Swapping side chains on a minibinder for a DUF2267 protein

The target is a DUF2267 domain-containing protein from Candidatus Saccharibacteria.

Target sequence: MFELDDKFFEEIGLNAMPQNEKESFKNHVQEEIQVRVGERISDGMTIEKMQEFENIIDNVPGAVDGWLNQNVPNYRSDEIFNALKQQNQTADEESILSEYAAMKWLSINRPDFTQVIATVMDEVKRELRTNAGKILG

Starting binder: SKEEIIQEITELILEIIAAVKEIRRNGGNDEEGVEKLRKLKEELRRVIIEAMKEGDEDLRPLIKAAKKVLFPAILFLLERKRQ

Predicted starting complex, target first:
Amino acid sequence: MFELDDKFFEEIGLNAMPQNEKESFKNHVQEEIQVRVGERISDGMTIEKMQEFENIIDNVPGAVDGWLNQNVPNYRSDEIFNALKQQNQTADEESILSEYAAMKWLSINRPDFTQVIATVMDEVKRELRTNAGKILG
Amino acid sequence: SKEEIIQEITELILEIIAAVKEIRRNGGNDEEGVEKLRKLKEELRRVIIEAMKEGDEDLRPLIKAAKKVLFPAILFLLERKRQ
Repeated sequence: MFELDDKFFEEIGLNAMPQNEKESFKNHVQEEIQVRVGERISDGMTIEKMQEFENIIDNVPGAVDGWLNQNVPNYRSDEIFNALKQQNQTADEESILSEYAAMKWLSINRPDFTQVIATVMDEVKRELRTNAGKILG
Repeated sequence: SKEEIIQEITELILEIIAAVKEIRRNGGNDEEGVEKLRKLKEELRRVIIEAMKEGDEDLRPLIKAAKKVLFPAILFLLERKRQ
């Protein structure tokens, strides 16, 4: 979903963190961001919509094809779909379709998804920067 | 019963949180952990539906909390597929 690089550590004042600790810390921060994003995106979402998304993610037989044909009928001409195939030339088509359908599902059902990520990232950065001295201590 | 639903949802929430942490710790080749997480989220979804059918207002905060665990688990599995 997102990567936390050396620039991220500089922005929050943790660039001095030992490299072996940075990886474990990065994993914890990614988990926190992912949880916060998922919680906000789930707000107001019906269980039926969540099940629809689950079936796409789990590649339940017929779910991806059925959903795409109903909701994105011209997907094979979509630039995003074709770019995804180019990036993943060794992956089977079913996996590519499932990932594509999941991203389209998010864009249709939560078009604010990218903004929610940005907002959560800013919040977490502020919290971490405020506490950088304690974290390094 | 209401008490059974509360206990089951609470246990599933904790198990899902633990399963995600275990998968992250093991890195890219935890297919057993991924399958376990997939089954846990399916089970959590089923119990959420059961709780909604119960219609008890006291369950509403728990149902909301469970959805806030369920959806991040779904997103985690999507992110893992992309890796």

Every verdict on binding comes from a predicted interface, so structures and outcomes alike are computed, not measured.

Problem: Trial 1 puts R45M in the binder's second helix and L77A in its third. How does it compare with the start?

Solution: It ranks about the same, and the start remains the incumbent, the best design so far. Binder Met45 still lies against target Ile47, Gln51 and Glu54, but loses arginine's salt bridge to Glu54. That charge seems dispensable here, as does binder Leu77, which only grazed target Ile57.

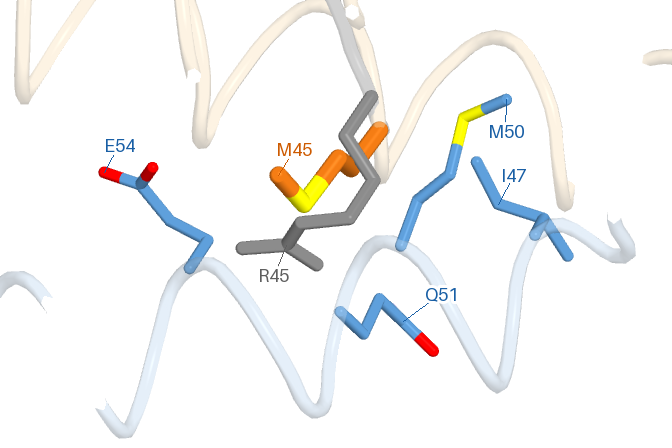
R45M near target Ile47, Gln51 and Glu54, with the old side chain gray, the new one orange and the target's residues blue. Here and below, any dashes link polar atoms that lie close in one sampled model; the text follows the consensus of the predictions, so the two can differ.

Problem: Trial 2 tries L70V, L75Q and K81R, all in the third helix. What follows?

Solution: The predicted effect is strongly negative, and the variant cannot be placed reliably. Binder Leu75 rested on target Phe53, where polar glutamine may fit poorly, while binder Lys81 hydrogen-bonded to target Ser98 and the Ile57 backbone. No swap can be blamed alone.

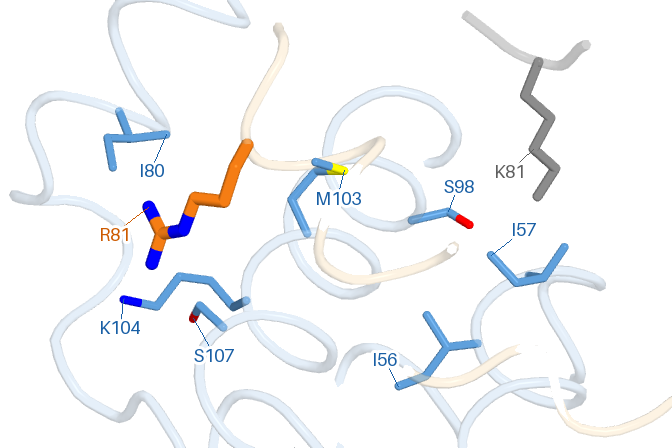
K81R laid onto the earlier pose, with target residues including Ile57 and Ser98.

Problem: What do K67E, L70V and I74F do in trial 3?

Solution: The design ranks far worse, with no trustworthy pose. Binder Lys67 donated a hydrogen bond to the target's Met45 backbone, which glutamate cannot do, and phenylalanine may crowd binder position 74 against target Phe53 and Glu54. L70V, shared with trial 2, is also suspect.

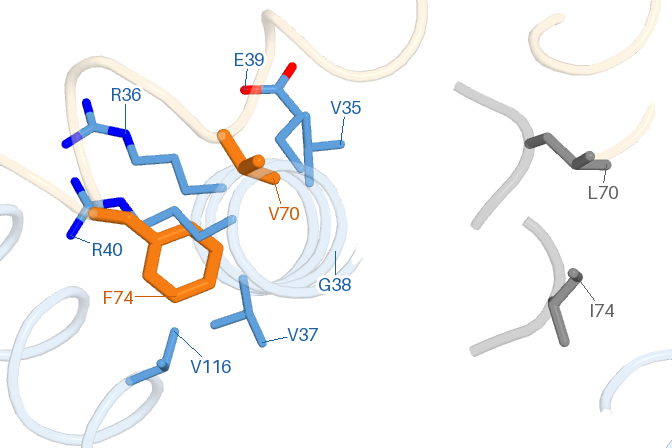
I74F and L70V laid onto the earlier pose, with target residues including Val37, Gly38 and Glu39.

Problem: Trial 4 pairs K68L with Q83H at the binder's tip. Stronger or weaker?

Solution: It is expected to be a weaker binder, and its placement is uncertain. Binder Gln83 had no lasting contact, whereas Lys68 leaned on target Glu39. Leucine may be a poor neighbour for that acid.

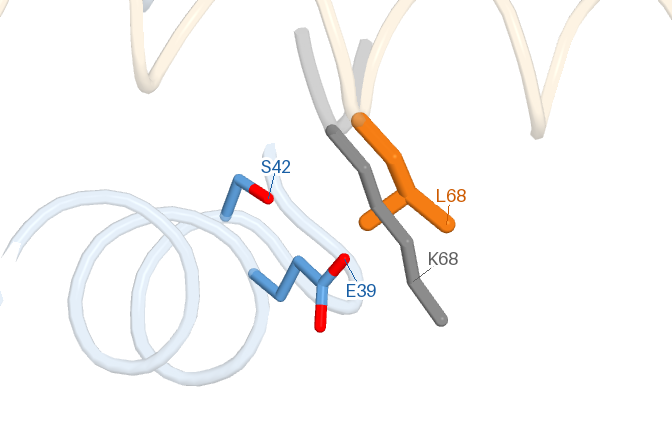
K68L beside target Glu39 and Ser42.

Problem: How does trial 5 fare with R45N, M52V and K68H?

Solution: It ranks far worse and yields no dependable pose. Binder Arg45 and Met52 both covered target Ile47, so shorter replacements may leave that hydrophobic residue exposed. Histidine also replaces the binder's lysine beside target Glu39, which clouds the cause.

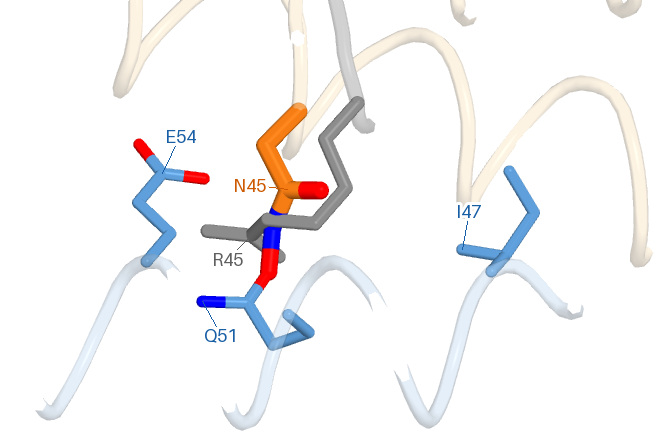
R45N with target Ile47, Gln51 and Glu54.

Problem: Trial 6 combines R38G, L75V and E79F. Which way does the prediction move?

Solution: The predicted effect is negative, and the pose is unresolved. The binder's original residues touched target Asp58, Phe53 and Met1, respectively. Glycine removes a side chain and may loosen the second helix, while valine may fall short of the target's ring.

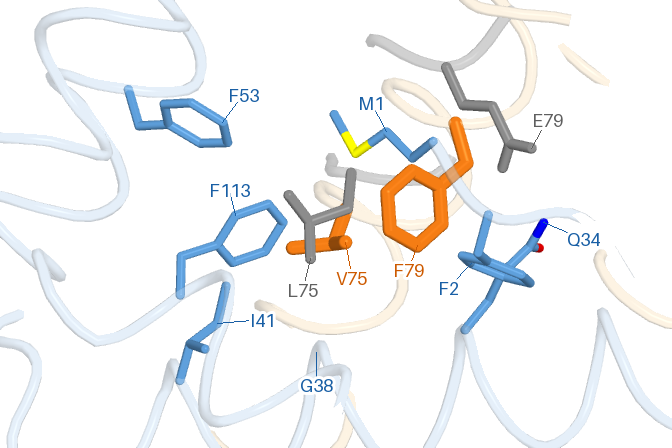
L75V and E79F among target residues including Met1, Phe53 and Phe113.

Problem: What comes of E42S, K68S and F71M in trial 7?

Solution: The design ranks far better and becomes the incumbent, carrying all three swaps forward. Binder Glu42 sat near the like-charged target Asp58; serine removes that clash of charges and hydrogen-bonds to target Glu54. Binder Ser68 still touches target Glu39. Binder Met71 fills the pocket of target Gly38, Ile41, Ser42, Met45, Met50 and Phe53, losing only phenylalanine's contact with Trp105. Less repulsion and a more flexible side chain could both contribute.

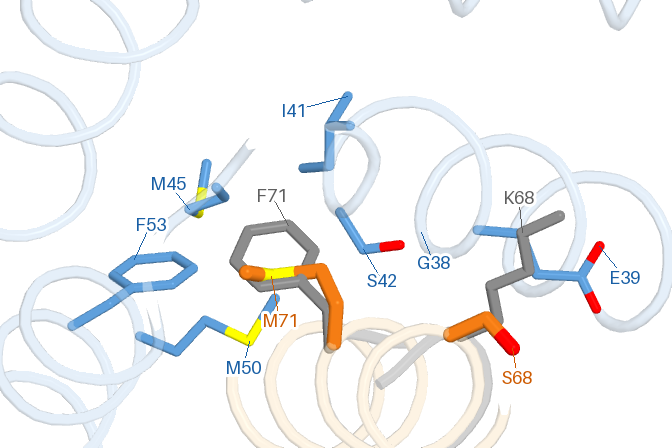
F71M and K68S with target residues including Glu39, Ile41, Met50 and Phe53.

Problem: Trial 8 adds V20N, in the first helix, and R82K. How does it compare with the incumbent?

Solution: It is expected to be a much weaker binder, without a credible pose. Binder Arg82 formed a salt bridge with target Glu99, though lysine keeps the charge. Binder Val20 had no steady target contact, so the contacts offer little explanation; asparagine might disturb the binder's own fold.

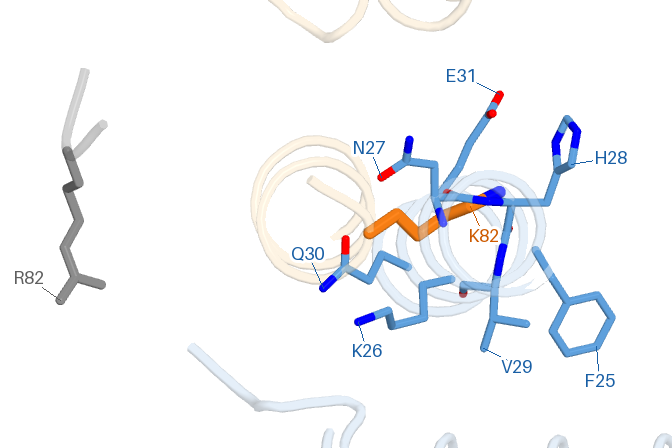
R82K laid onto the earlier pose, with target residues Phe25 through Glu31.

Problem: What happens when trial 9 introduces P72T and E79V into the third helix?

Solution: The predicted effect is strongly positive, and both swaps enter the new incumbent. Binder Thr72 keeps only target Val35 of proline's partners, Val35, Gly38 and Glu39, but binder Ser68 gains a hydrogen bond to the Glu39 backbone. Removing proline may let the helix settle. Binder Val79 still touches target Met1, and may suit it better than an acid does.

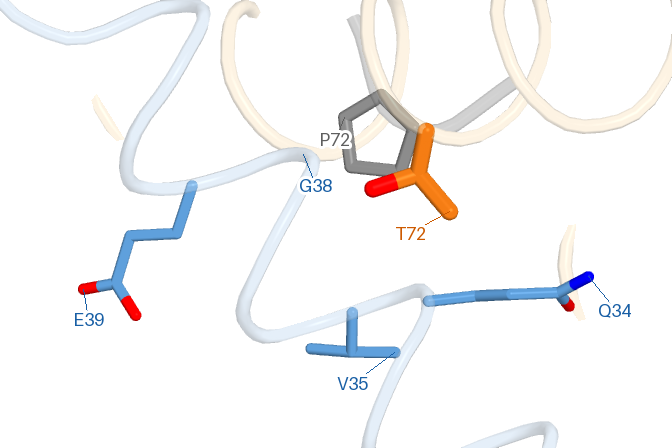
P72T near target Gln34, Val35, Gly38 and Glu39.

Problem: Trial 10 tests L78A with R82K. Does the ranking shift?

Solution: It is essentially level, so the incumbent stays. Binder Ala78 still reaches target Ile57, while Lys82 gives up the salt bridge and only brushes target Glu99. That bridge looks optional. Tolerance of lysine here points toward V20N in trial 8, although the background has changed.

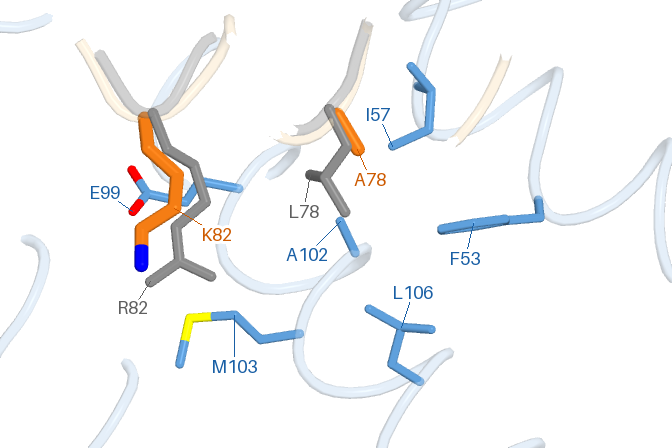
L78A and R82K with target residues including Ile57, Glu99 and Ala102.

Problem: Trial 11 shortens two third-helix side chains with M71V and I74A. What is the result?

Solution: It ranks worse. Binder Val71 loses target Gly38, Met45 and Phe53, and binder Ala74 keeps target Phe53 but loses Glu54 and Ile57. Both remain hydrophobic, so the likely problem is too little bulk to fill the site.

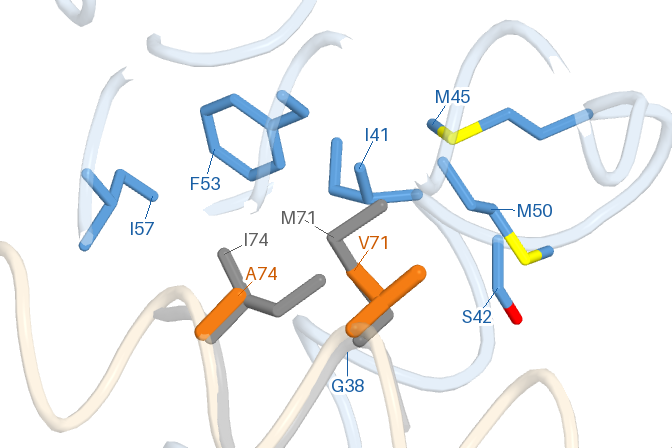
M71V and I74A with target residues including Ile41, Met50, Phe53 and Ile57.

Problem: How do K21R, I74L and R82S play out in trial 12?

Solution: The design is expected to be a stronger binder, and all three pass into the new incumbent. Binder Arg21 adds a salt bridge to target Glu31, and binder Ser82 trades the bridge to target Glu99 for a hydrogen bond. Binder Leu74 keeps isoleucine's partners, while nearby Leu75 gains target Leu106 and Leu78 shifts from target Ile57 to Ala102. The new bridge and the repacking may share the credit.

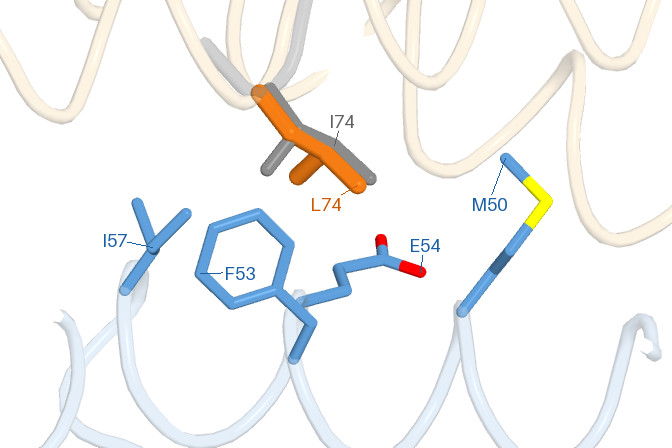
I74L with target Met50, Phe53, Glu54 and Ile57.

Problem: Trial 13 makes R21L, L77F and S82T. Better or worse?

Solution: The predicted effect is neutral, and none is kept. Binder Leu21 loses the salt bridge but spreads across target Asn27, His28 and Glu31. Binder Phe77 settles on target Ile57, and Thr82 touches target Glu99 without the hydrogen bond. Added packing may offset the lost polar contacts.

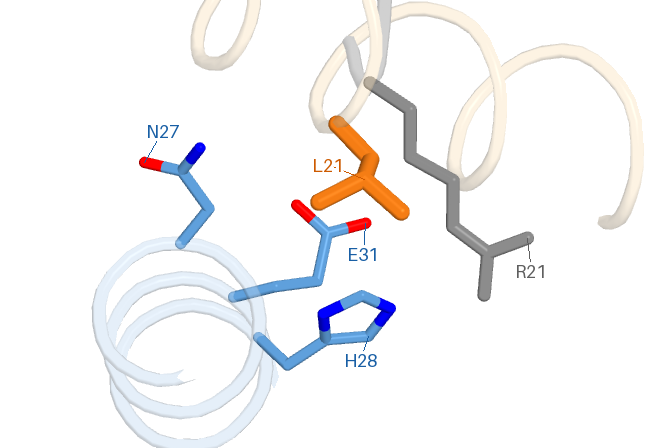
R21L beside target Asn27, His28 and Glu31.

Problem: What do K41H, K67L and M71D bring in trial 14?

Solution: The design ranks far worse and adopts a different pose. Binder residue 41 loses its salt bridges to target Glu54 and Asp58, and Leu67 has no steady contact. Binder Asp71 leaves the pocket for target Phe113, plausibly because burying a charge among methionines and phenylalanine is costly.

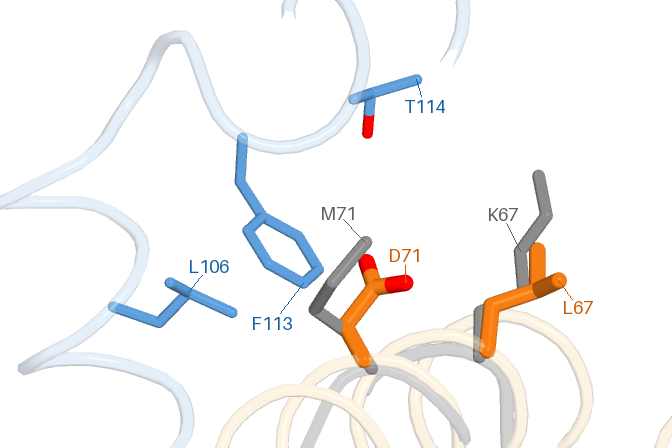
M71D and K67L, with the old binder laid onto the new pose, and target Leu106, Phe113 and Thr114.

Problem: Trial 15 pairs R45I with K81N. What is the verdict?

Solution: The predicted effect is negative. Binder Ile45 loses target Ile47 and the salt bridge to Glu54, while binder Asn81 loses the hydrogen bond to the target's Ile57 backbone. Since methionine was tolerated at binder position 45, reach may matter more than charge there, though K81N could explain the decline.

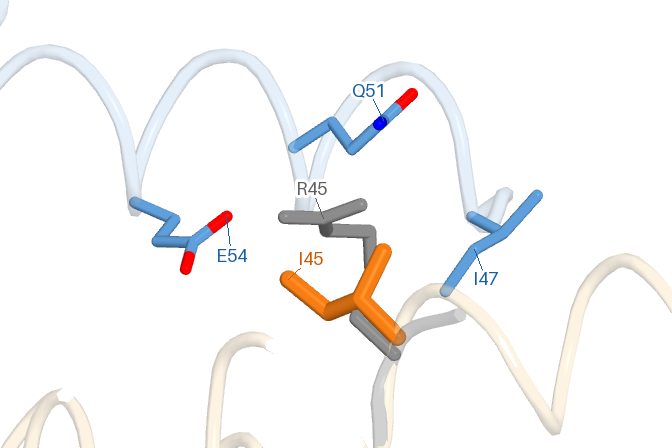
R45I with target Ile47, Gln51 and Glu54.

Problem: Where do R38E, K67Y and L77F leave trial 16?

Solution: It is expected to be a far weaker binder. Binder Glu38 turns a salt bridge with target Asp58 into a meeting of like charges. Binder Tyr67 hydrogen-bonds to the target backbone at Ile47 instead of Met45. L77F was tolerated in trial 13, so suspicion falls on the other two swaps.

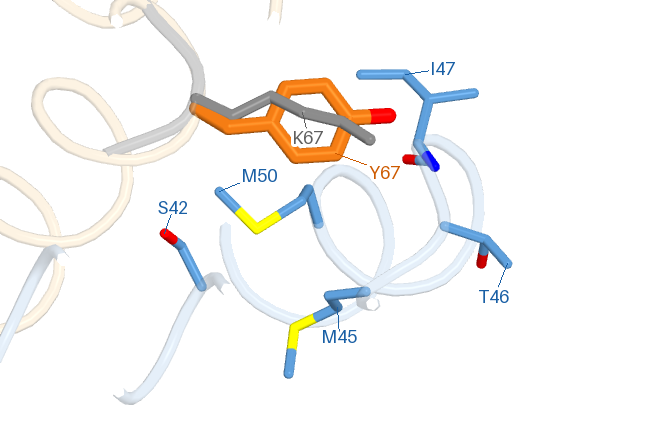
K67Y with target residues including Met45, Thr46, Ile47 and Met50.

Problem: Trial 17 tries R24D and K64N. What changes?

Solution: The ranking hardly moves, and the incumbent holds. Binder Asp24 loses arginine's salt bridge to target Glu31 and hydrogen bond to Gln34, while binder Lys64 had only skimmed target Asp43. These contacts apparently contribute little, perhaps because binder Arg21 can still pair with target Glu31.

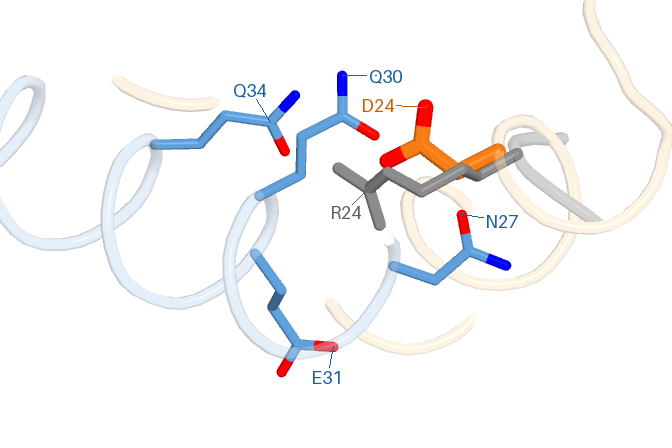
R24D near target Asn27, Glu31 and Gln34.

Problem: What is the effect of R21G, R38E and K67I in trial 18?

Solution: The predicted effect is strongly negative. Binder Gly21 loses target Glu31, and binder Glu38 again faces target Asp58. Binder Ile67 keeps target Met50 but loses the backbone hydrogen bond. As in trial 16, positions 38 and 67 change together, so their effects cannot be separated.

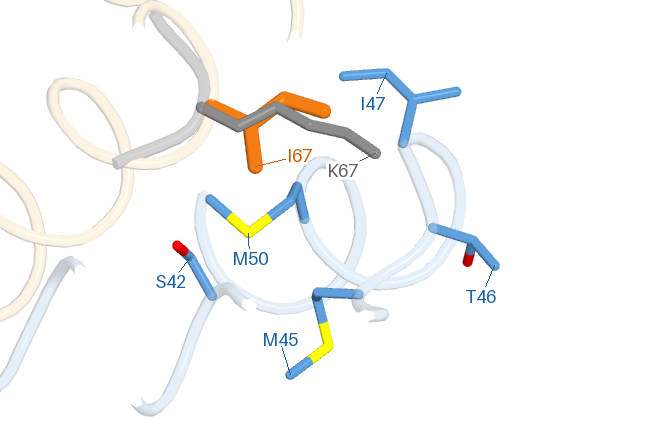
K67I with target residues including Ser42, Met45 and Met50.

The best design overall comes from trial 12 and carries K21R, E42S, K68S, F71M, P72T, I74L, E79V and R82S. It ranks far better than the start, with a confidently predicted interface.

Final binder: SKEEIIQEITELILEIIAAVREIRRNGGNDEEGVEKLRKLKSELRRVIIEAMKEGDEDLRPLIKAAKSVLMTALLFLLVRKSQ

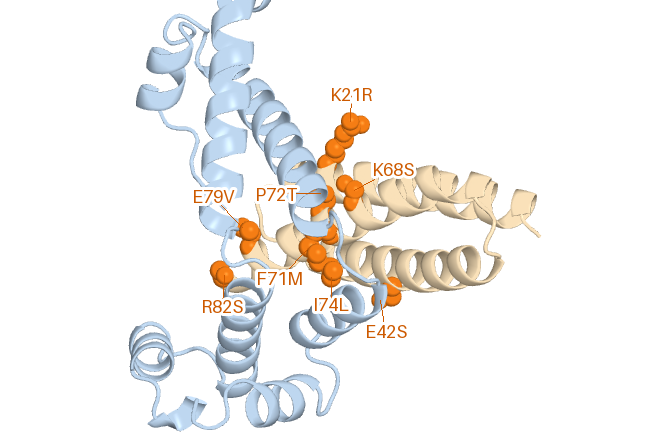
The final complex, with the target pale blue, the binder pale orange and side chains that differ from the start as orange spheres.

Because swaps came in groups, the lessons for single positions are inferences. The predictions favor a hydrophobic core on the binder's third helix: Met71 in the pocket around target Ile41, Met45, Met50 and Phe53, with Leu74 and Leu75 against Phe53 and its neighbours. Binder Ile48, Ile49, Met52 and a long side chain at 45 cover target Ile47.

Around that core, they favor basic or small polar residues facing the target's acids: binder Arg38, Lys41 and Ser42 by Glu54 and Asp58, and binder Ser68 by Glu39. Binder Lys67 and Lys81 supply hydrogen bonds to the target's backbone, and threonine at 72 with valine at 79 is preferred to proline with glutamate. Binder positions 24, 64, 77, 78 and 82 look more forgiving, and 21 accepts arginine or leucine.

The predictions disfavor acids at binder positions 38 and 42, a charge at 71, shrunken or polar replacements in the core, and giving up Lys67, which was only ever replaced in designs that ranked far worse.